The target is a bacterial beta/gamma crystallin 'Greek key' domain-containing protein.

Target sequence: MGRCTIALFSIGLSIAASCARAAPPENCTYKGIDLFGDVQVVDSFPDIRVEIVTSFPDLKVQTVESFPDTCGKWRFVDSFPDFKIQYVESFPDLKIQMVQSFPGVP

Starting minibinder: GNNGNLSRAELRLLERFRERLRRDFGRVFSEEFIERIVRIVRDAMARRMSRRELERVAEEIIRLVRERTSSRRIIRMAERLVRKAFRHYLELNQ

In silico complex, binder last:
């Protein structure tokens, strides 16, 4: 549930807004994408635009060479990625902090 | 064509797939088994199999992997790689 669905409210309508915030990952996912696995850095058409930060990250990322199979463990690849990222300087979809241990959702 | 040669892009996909199998599973699978997996995938692509047919091929490959390892982690990684390769193939041929 990674997207916000905004419903209009009016008098007499008893629908609560169904809103999944677009920022923090839930269960280590972003828009249905598990935030672990094989990752390819691309120049265009990413699945996720990523900003590297030093504080207040959405996700702590550890680069690994094998078994990127738990939250925040990313292995960078040139082929067959699980998802594609683009590094950006502003307006990211996800803020990550690169760490050497204890990856995951802060 | 359905019965024909693979395109340059498809041949490159197969080469990268072989590379990934060796990188990811070279310590677990024999070279002979890796080449068998590559051949199965190549044949599926050459036959222009549909998404449904490719799913059956993926299931058969994973059955063969289970015959060679009991590691759930390795089986899951092999399954993910095969399915990613078929997804790329389908994207090339949309």
């Amino acid at each position: 549930m990674g997207r916000c669905t905004i419903a209009l409210f009016s008098i007499g309508l008893s629908i609560a807004a169904s809103c999944a915030r677009a920022a923090p990952p839930e269960n280590c996912t972003y828009k249905g994408i598990d935030l672990f696995g094989d990752v390819q850095v691309v120049d265009s058409f990413p699945d996720i635009r990523v900003e590297i930060v030093t504080s207040f990250p959405d996700l702590k990322v550890q680069t690994v060479e094998s078994f990127p199979d738990t939250c925040g463990k990313w292995r960078f690849v040139d082929s067959f990625p699980d998802f594609k990222i683009q590094y950006v300087e502003s307006f990211p979809d996800l803020k990550i902090q690169m760490v050497q241990s204890f990856p995951g959702v802060p | 064509g359905n019965n024909g040669n693979l395109s340059r892009a498809e041949l490159r996909l197969l080469e990268r797939f072989r590379e990934r199998l060796r990188r990811d599973f070279g310590r677990v699978f024999s070279e002979e088994f890796i080449e068998r997996i590559v051949r199965i995938v190549r044949d599926a692509m050459a036959r222009r199999m549909s998404r449904r047919e490719l799913e059956r091929v993926a299931e058969e490959i994973i059955r063969l992997v289970r015959e060679r390892t009991s590691s759930r982690r390795i089986i899951r990684m092999a399954e993910r790689l095969v399915r990613k390769a078929f997804r790329h193939y389908l994207e090339l041929n949309q």

All structures and binding outcomes here are computational predictions, and none has been measured.

Problem: Do F17Y, D24W and R80K, made together as F17->Y, D24->W and R80->K, improve recognition of the target?

Solution: No, predicted recognition worsens greatly. In the starting binder, F17 lies against target F80, while D24 and R80 form salt bridges with target R75 and D82, respectively. The variant cannot be placed reliably on the target, so its contacts are unknown and no single replacement can be blamed. The starting design remains the reference, the best so far, on which each trial builds.

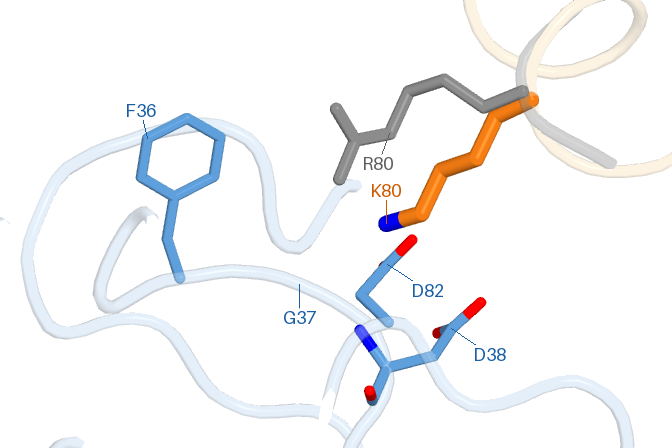
R80->K is overlaid on the earlier pose, with the old side chain gray, the new one orange, and target F36, G37, D38 and D82 blue. Each close-up shows one of several predicted models, with close polar atoms joined by dashes; a bond that most other predictions lack is treated as absent in the text.

Problem: With R23->D, does the binder hold the target more firmly?

Solution: No, it is predicted to hold about as firmly as before. Binder R23 sits near target R75, another positive charge, whereas aspartate makes no lasting contact. Binder I74 gains contact with target F67, and binder R20 loses a hydrogen bond to the backbone of target F80. Any relief of repulsion seems small or offset, and the reference stands.

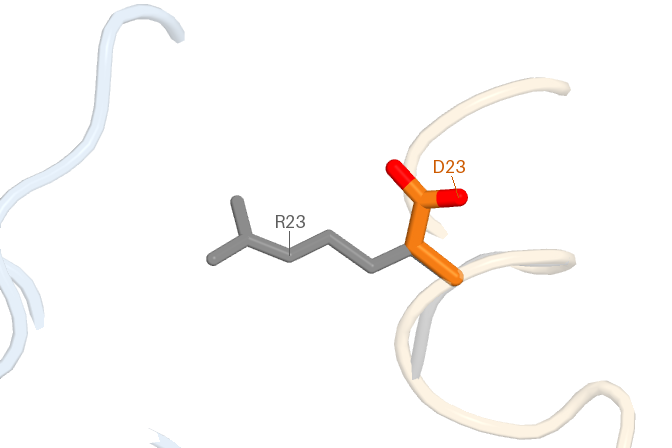
R23->D is shown with the old binder overlaid on the new pose and no target residue close enough to draw.

Problem: Does the binder bind better or worse after D24->Y and A85->Y?

Solution: Far worse, by prediction. Tyrosine cannot reproduce the salt bridge from binder D24 to target R75, and it may be too bulky where the small A85 meets target F80. No dependable complex emerges to support either explanation, and both replacements are dropped.

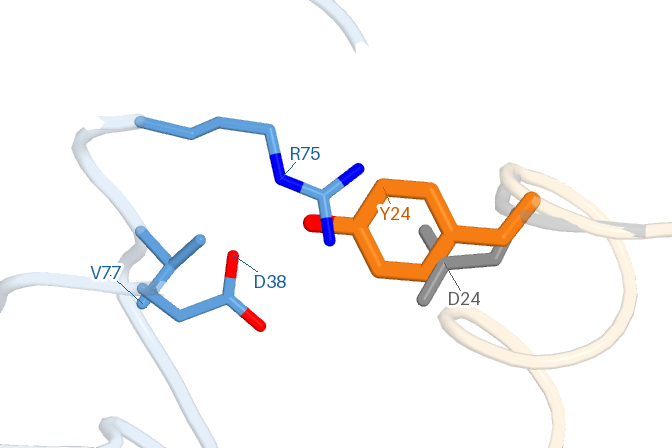
D24->Y is overlaid on the earlier pose beside target D38, R75 and V77.

Problem: Does R23->K confer improved recognition of the target?

Solution: No, computed recognition is essentially unaffected. Lysine keeps the positive charge but, unlike arginine beside target R75, has no steady neighbor on the target. The shifts elsewhere match those seen with aspartate, suggesting that charge matters little here. R23 stays.

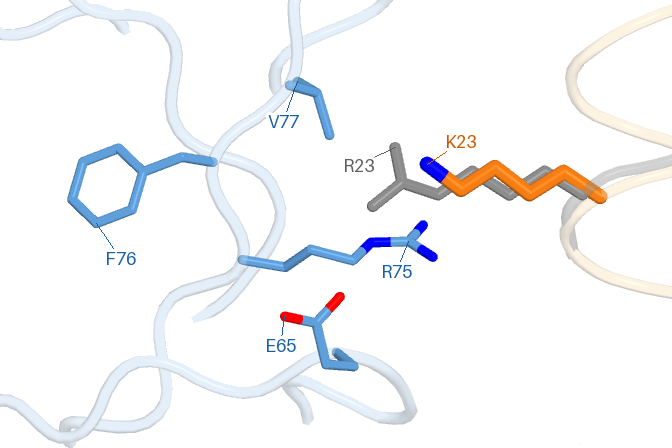
R23->K is shown with target E65, R75, F76 and V77.

Problem: Given H88->Y, does the binder grip the target more firmly?

Solution: Yes, the predicted grip is firmer. Histidine touches only target F80. Tyrosine keeps that contact, rests against target P81 and hydrogen-bonds to its backbone, while binder I74 picks up target F67. The longer, hydroxyl-tipped side chain probably reaches a partner that histidine cannot. This design becomes the reference.

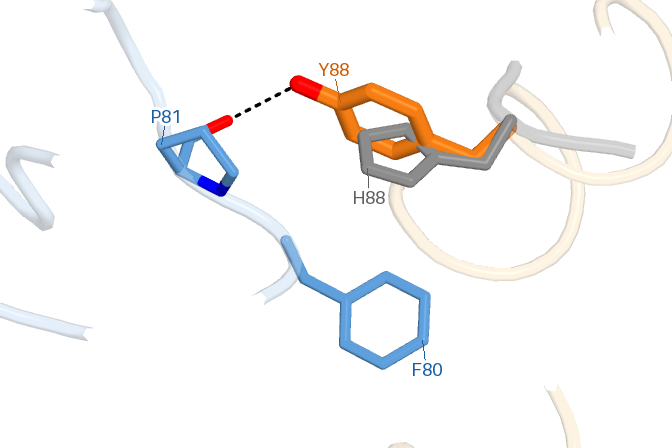
H88->Y is shown with target F80 and P81.

Problem: Is binding better or worse after E19->D?

Solution: Neither, it is expected to be similar. Binder position 19, on the first helix, makes no persistent target contact with either acid, so shortening it probably costs nothing at the interface. The reference keeps E19.

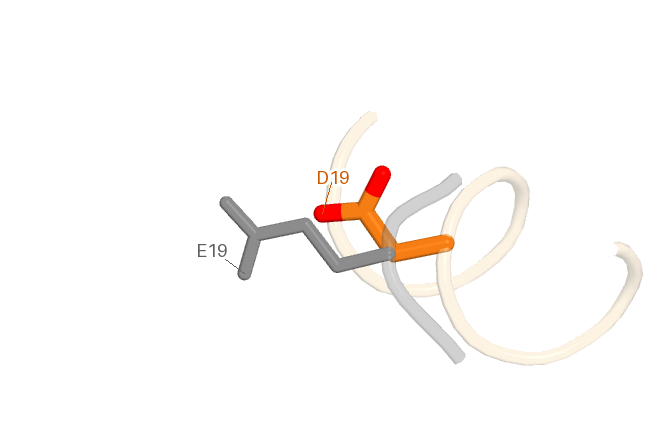
E19->D is shown with no target residue near enough to draw.

Problem: Do L13->F and R87->V improve recognition of the target?

Solution: No, modelled recognition worsens. Binder position 13 meets target F80 as either leucine or phenylalanine, and valine gives up only a glancing contact between R87 and target P81. These small differences do not explain the decline, and neither replacement is kept.

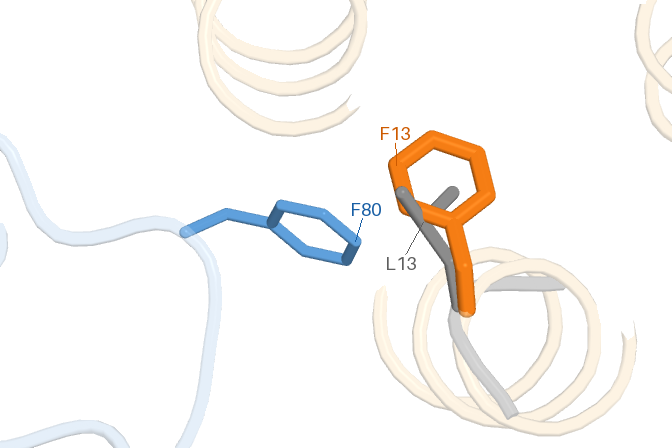
L13->F is shown with target F80.

Problem: With R80->A, does the binder hold on more firmly?

Solution: No, the computed hold is about the same. Alanine removes the salt bridge from binder R80 to target D82 and offers nothing in return. The bridge may be dispensable because binder K84 also pairs with that aspartate. The reference is unchanged.

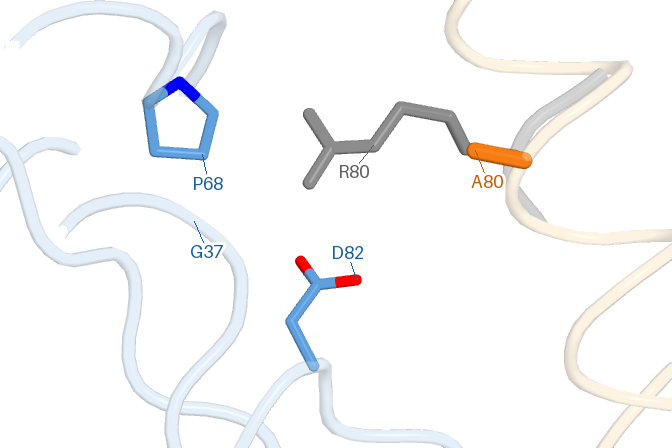
R80->A is shown with target G37, P68 and D82.

Problem: Does the binder bind better or worse after K84->R?

Solution: Predicted binding is far worse. Binder K84 bridges target D38 and D82 and hydrogen-bonds to the backbone of target F80. With arginine, no convincing bound arrangement is found. Since the charge is preserved, the likely trouble is shape: the broad guanidinium group may not fit where lysine's compact tip does. K84 stays.

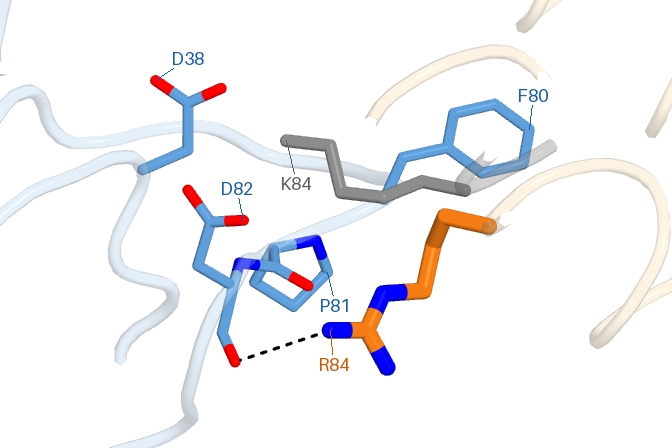
K84->R is shown with target D38, F80, P81 and D82.

Problem: Do R73->I, R80->N and L81->F confer improved recognition?

Solution: No, predicted recognition is much the same. Isoleucine loses both the contact R73 makes with target F67 and its salt bridge to target D69. Asparagine trades the salt bridge with target D82 for a hydrogen bond, and phenylalanine, like leucine, touches target F80. New hydrogen bonds from binder R23 and R87 to the target backbone may offset the losses. None of the three is carried forward.

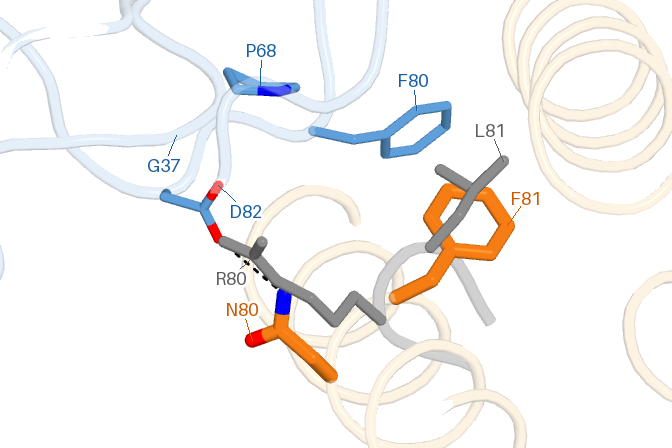
R80->N and L81->F are shown with target G37, P68, F80 and D82.

Problem: Carrying D24->Q and Y88->S, does the binder hold the target more firmly?

Solution: No, it is expected to hold far less firmly. Glutamine removes a negative charge near target D38, but that same charge pairs with target R75. Serine lacks the ring with which binder Y88 covers target F80 and P81. Either loss could matter, and the variant's placement is too uncertain to tell. The reference stands.

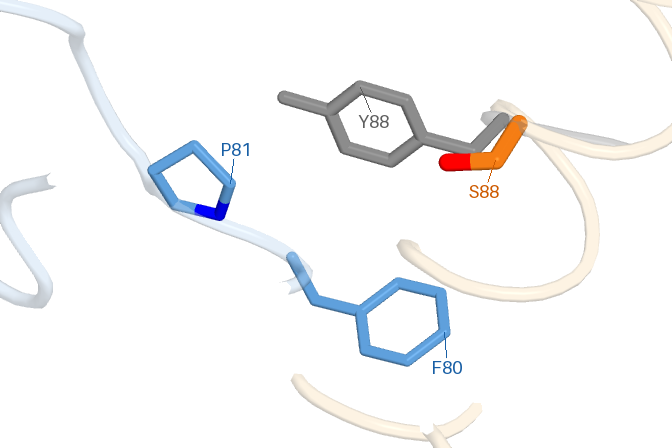
Y88->S is overlaid on the earlier pose beside target F80 and P81.

Problem: Is binding better or worse after R16->E and A85->V?

Solution: Better, according to the prediction. Binder R16 leans on target S79 and F80, while glutamate hydrogen-bonds to that serine and still touches the ring. Valine keeps alanine's contact with target F80 and may fill the space more snugly. Binder R73 and M77 also settle against target D69, although binder F17 leaves target F80. The credit cannot be divided, and both replacements enter the reference.

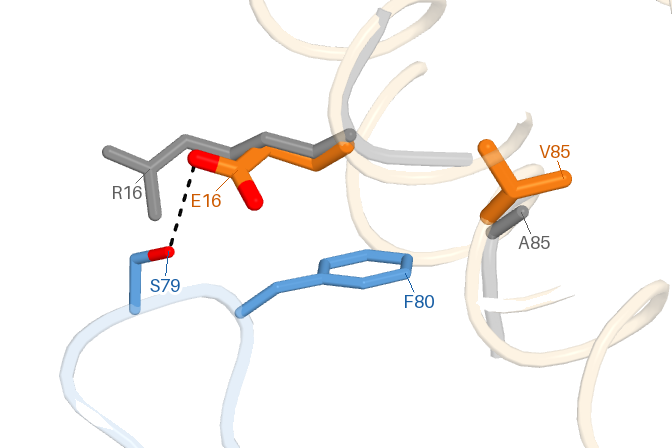
R16->E and A85->V are shown with target S79 and F80, the old binder overlaid on the new pose.

Problem: Does Y88->S on its own improve recognition of the target?

Solution: No, computed recognition worsens sharply. Serine still touches target F80 but loses the hydrogen bond to the backbone of target P81. Binder R87 bonds to that backbone instead, without rescuing the design. A hydroxyl evidently is not enough without tyrosine's ring and reach, and Y88 stays.

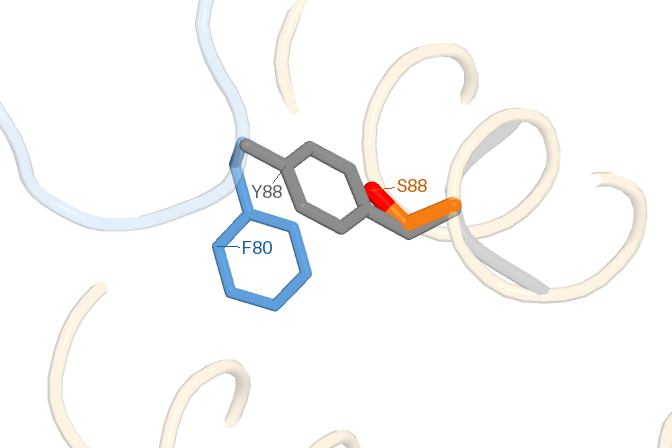
Y88->S is shown with target F80, the old binder overlaid on the new pose.

Problem: With M77->L, is the binder's hold any firmer?

Solution: No, the modelled hold is about as firm as before. Leucine lies against target F67 and D69 just as methionine does, so these similarly sized hydrophobic side chains appear interchangeable here. The reference keeps M77.

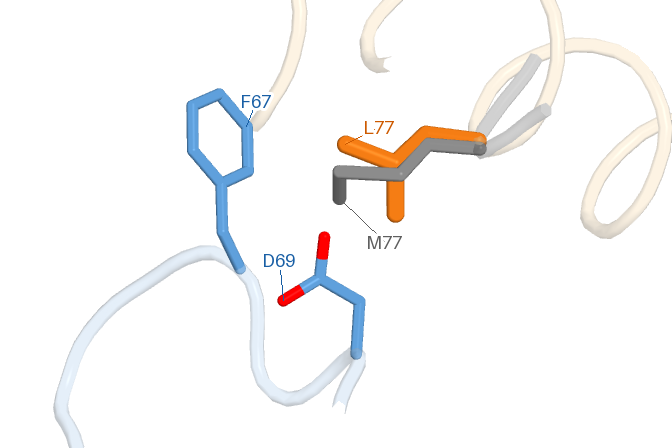
M77->L is shown with target F67 and D69.

Problem: Does the binder bind better or worse after R73->F and Y88->L?

Solution: Far worse, as modelled. Phenylalanine still touches target F67 and D69 but forms no salt bridge, and leucine still touches target F80 but cannot hydrogen-bond to the backbone of target P81. Earlier trials, which tolerate R73->I but not Y88->S, cast more suspicion on position 88, though this trial cannot separate the two. Both are discarded.

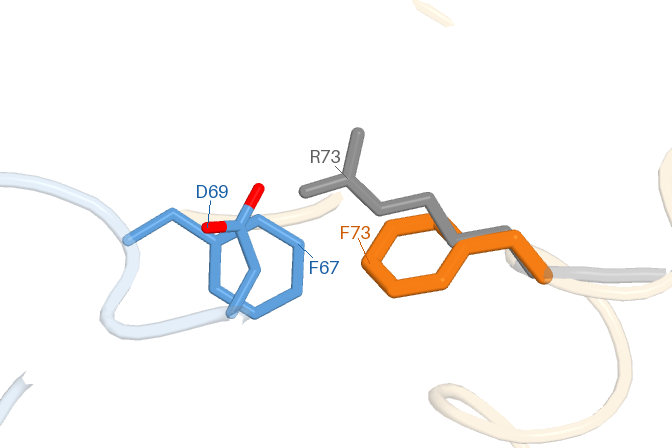
R73->F is shown with target F67 and D69, the old binder overlaid on the new pose.

Problem: Do R80->F, K84->I and Y88->F improve recognition?

Solution: No, predicted recognition is much poorer. In the reference, binder R80 and K84 together pair with target D34, D38 and D82, and Y88 bonds to the backbone of target P81. The nonpolar replacements can make none of these links, plausibly leaving the acidic patch without partners. No trustworthy complex results, and the reference stands.

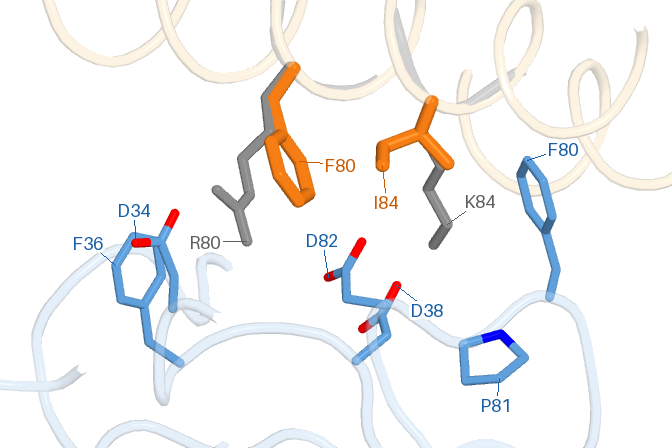
K84->I and R80->F are overlaid on the earlier pose beside target D34, F36, D38, F80, P81 and D82.

Problem: Given E16->A, M77->F and L81->H, does the binder hold the target more firmly?

Solution: Yes, it is predicted to hold more firmly. Phenylalanine adds target P68 to methionine's contacts with target F67 and D69, a ring-rich surface that should suit an aromatic side chain. Alanine gives up the hydrogen bond to target S79, and histidine leaves target F80 and only grazes target R75. Binder R20 shifts its packing from target F80 to target D38 and V77. No replacement is tested alone, and all three join the reference.

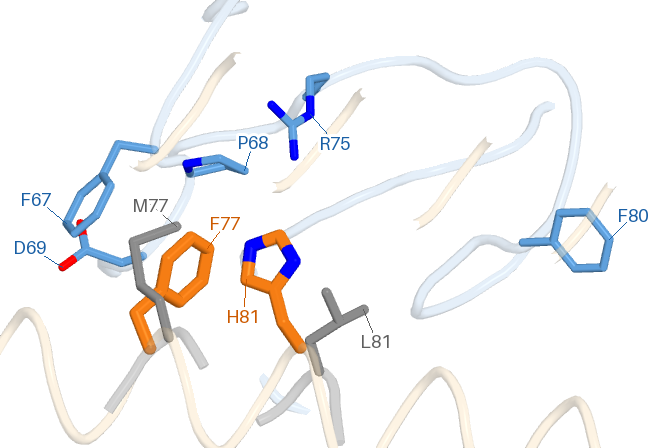
M77->F and L81->H are shown with target F67, P68, D69, R75 and F80.

Problem: Is binding better or worse after F25->W, R73->E and F77->V?

Solution: It is expected to be far worse. Tryptophan loses the contact between binder F25 and target F67. Glutamate puts a negative charge beside target D69, where arginine forms a salt bridge, and valine reaches target F67 but no longer P68 or D69. Each may loosen the hold on this one loop, and none is kept.

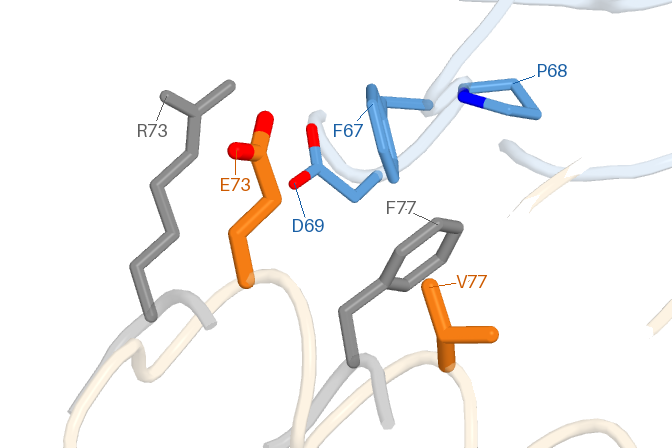
R73->E and F77->V are shown with target F67, P68 and D69.

Problem: Does K84->Q confer improved recognition of the target?

Solution: No, computed recognition worsens. Glutamine hydrogen-bonds to target D82 and the backbone of target P81, but lysine's salt bridges to target D38 and D82 are gone. Neutral hydrogen bonds seem an incomplete substitute between two acids, and the reference keeps K84.

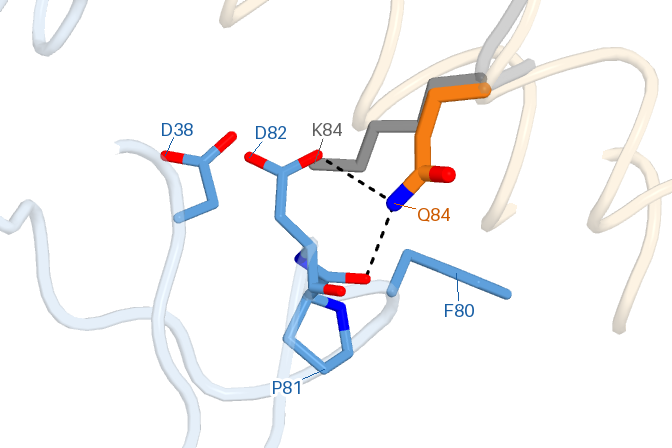
K84->Q is shown with target D38, F80, P81 and D82.

The best design overall carries R16->A, M77->F, L81->H, A85->V and H88->Y, and is predicted to bind far better than the start.

Final minibinder: GNNGNLSRAELRLLEAFRERLRRDFGRVFSEEFIERIVRIVRDAMARRMSRRELERVAEEIIRLVRERTSSRRIIRFAERHVRKVFRYYLELNQ

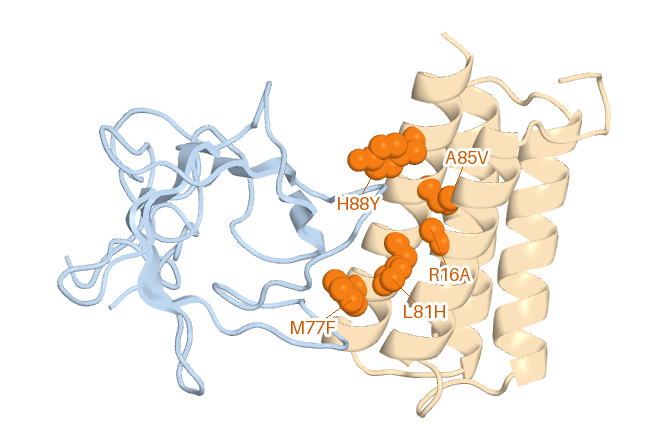
The final complex has the target in pale blue, the binder in pale orange, and side chains that differ from the start as orange spheres.

The predictions favor a binder whose first and fourth helices surround target F80 and supply partners for the charges nearby. The clearest preferences are lysine at binder position 84, between target D38 and D82, and tyrosine at 88, touching target F80 and bonding to the backbone of target P81. Binder L13 and A16 add nonpolar contact with target F80, while binder R20 and D24 pair with target D38 and R75, though none of these four is tested alone.

At the target loop from F67 to D69, the favored binder offers the rings of F25 and F77 and the positive charge of R73. Support for binder F77, as for H81 and V85, comes only from combined replacements. Binder positions 19, 23 and 80 tolerate the single replacements tried.

The predictions argue against replacing binder K84, even with arginine, and against shrinking Y88. Less directly, they disfavor removing the charge of binder D24 or placing an acid beside target D69.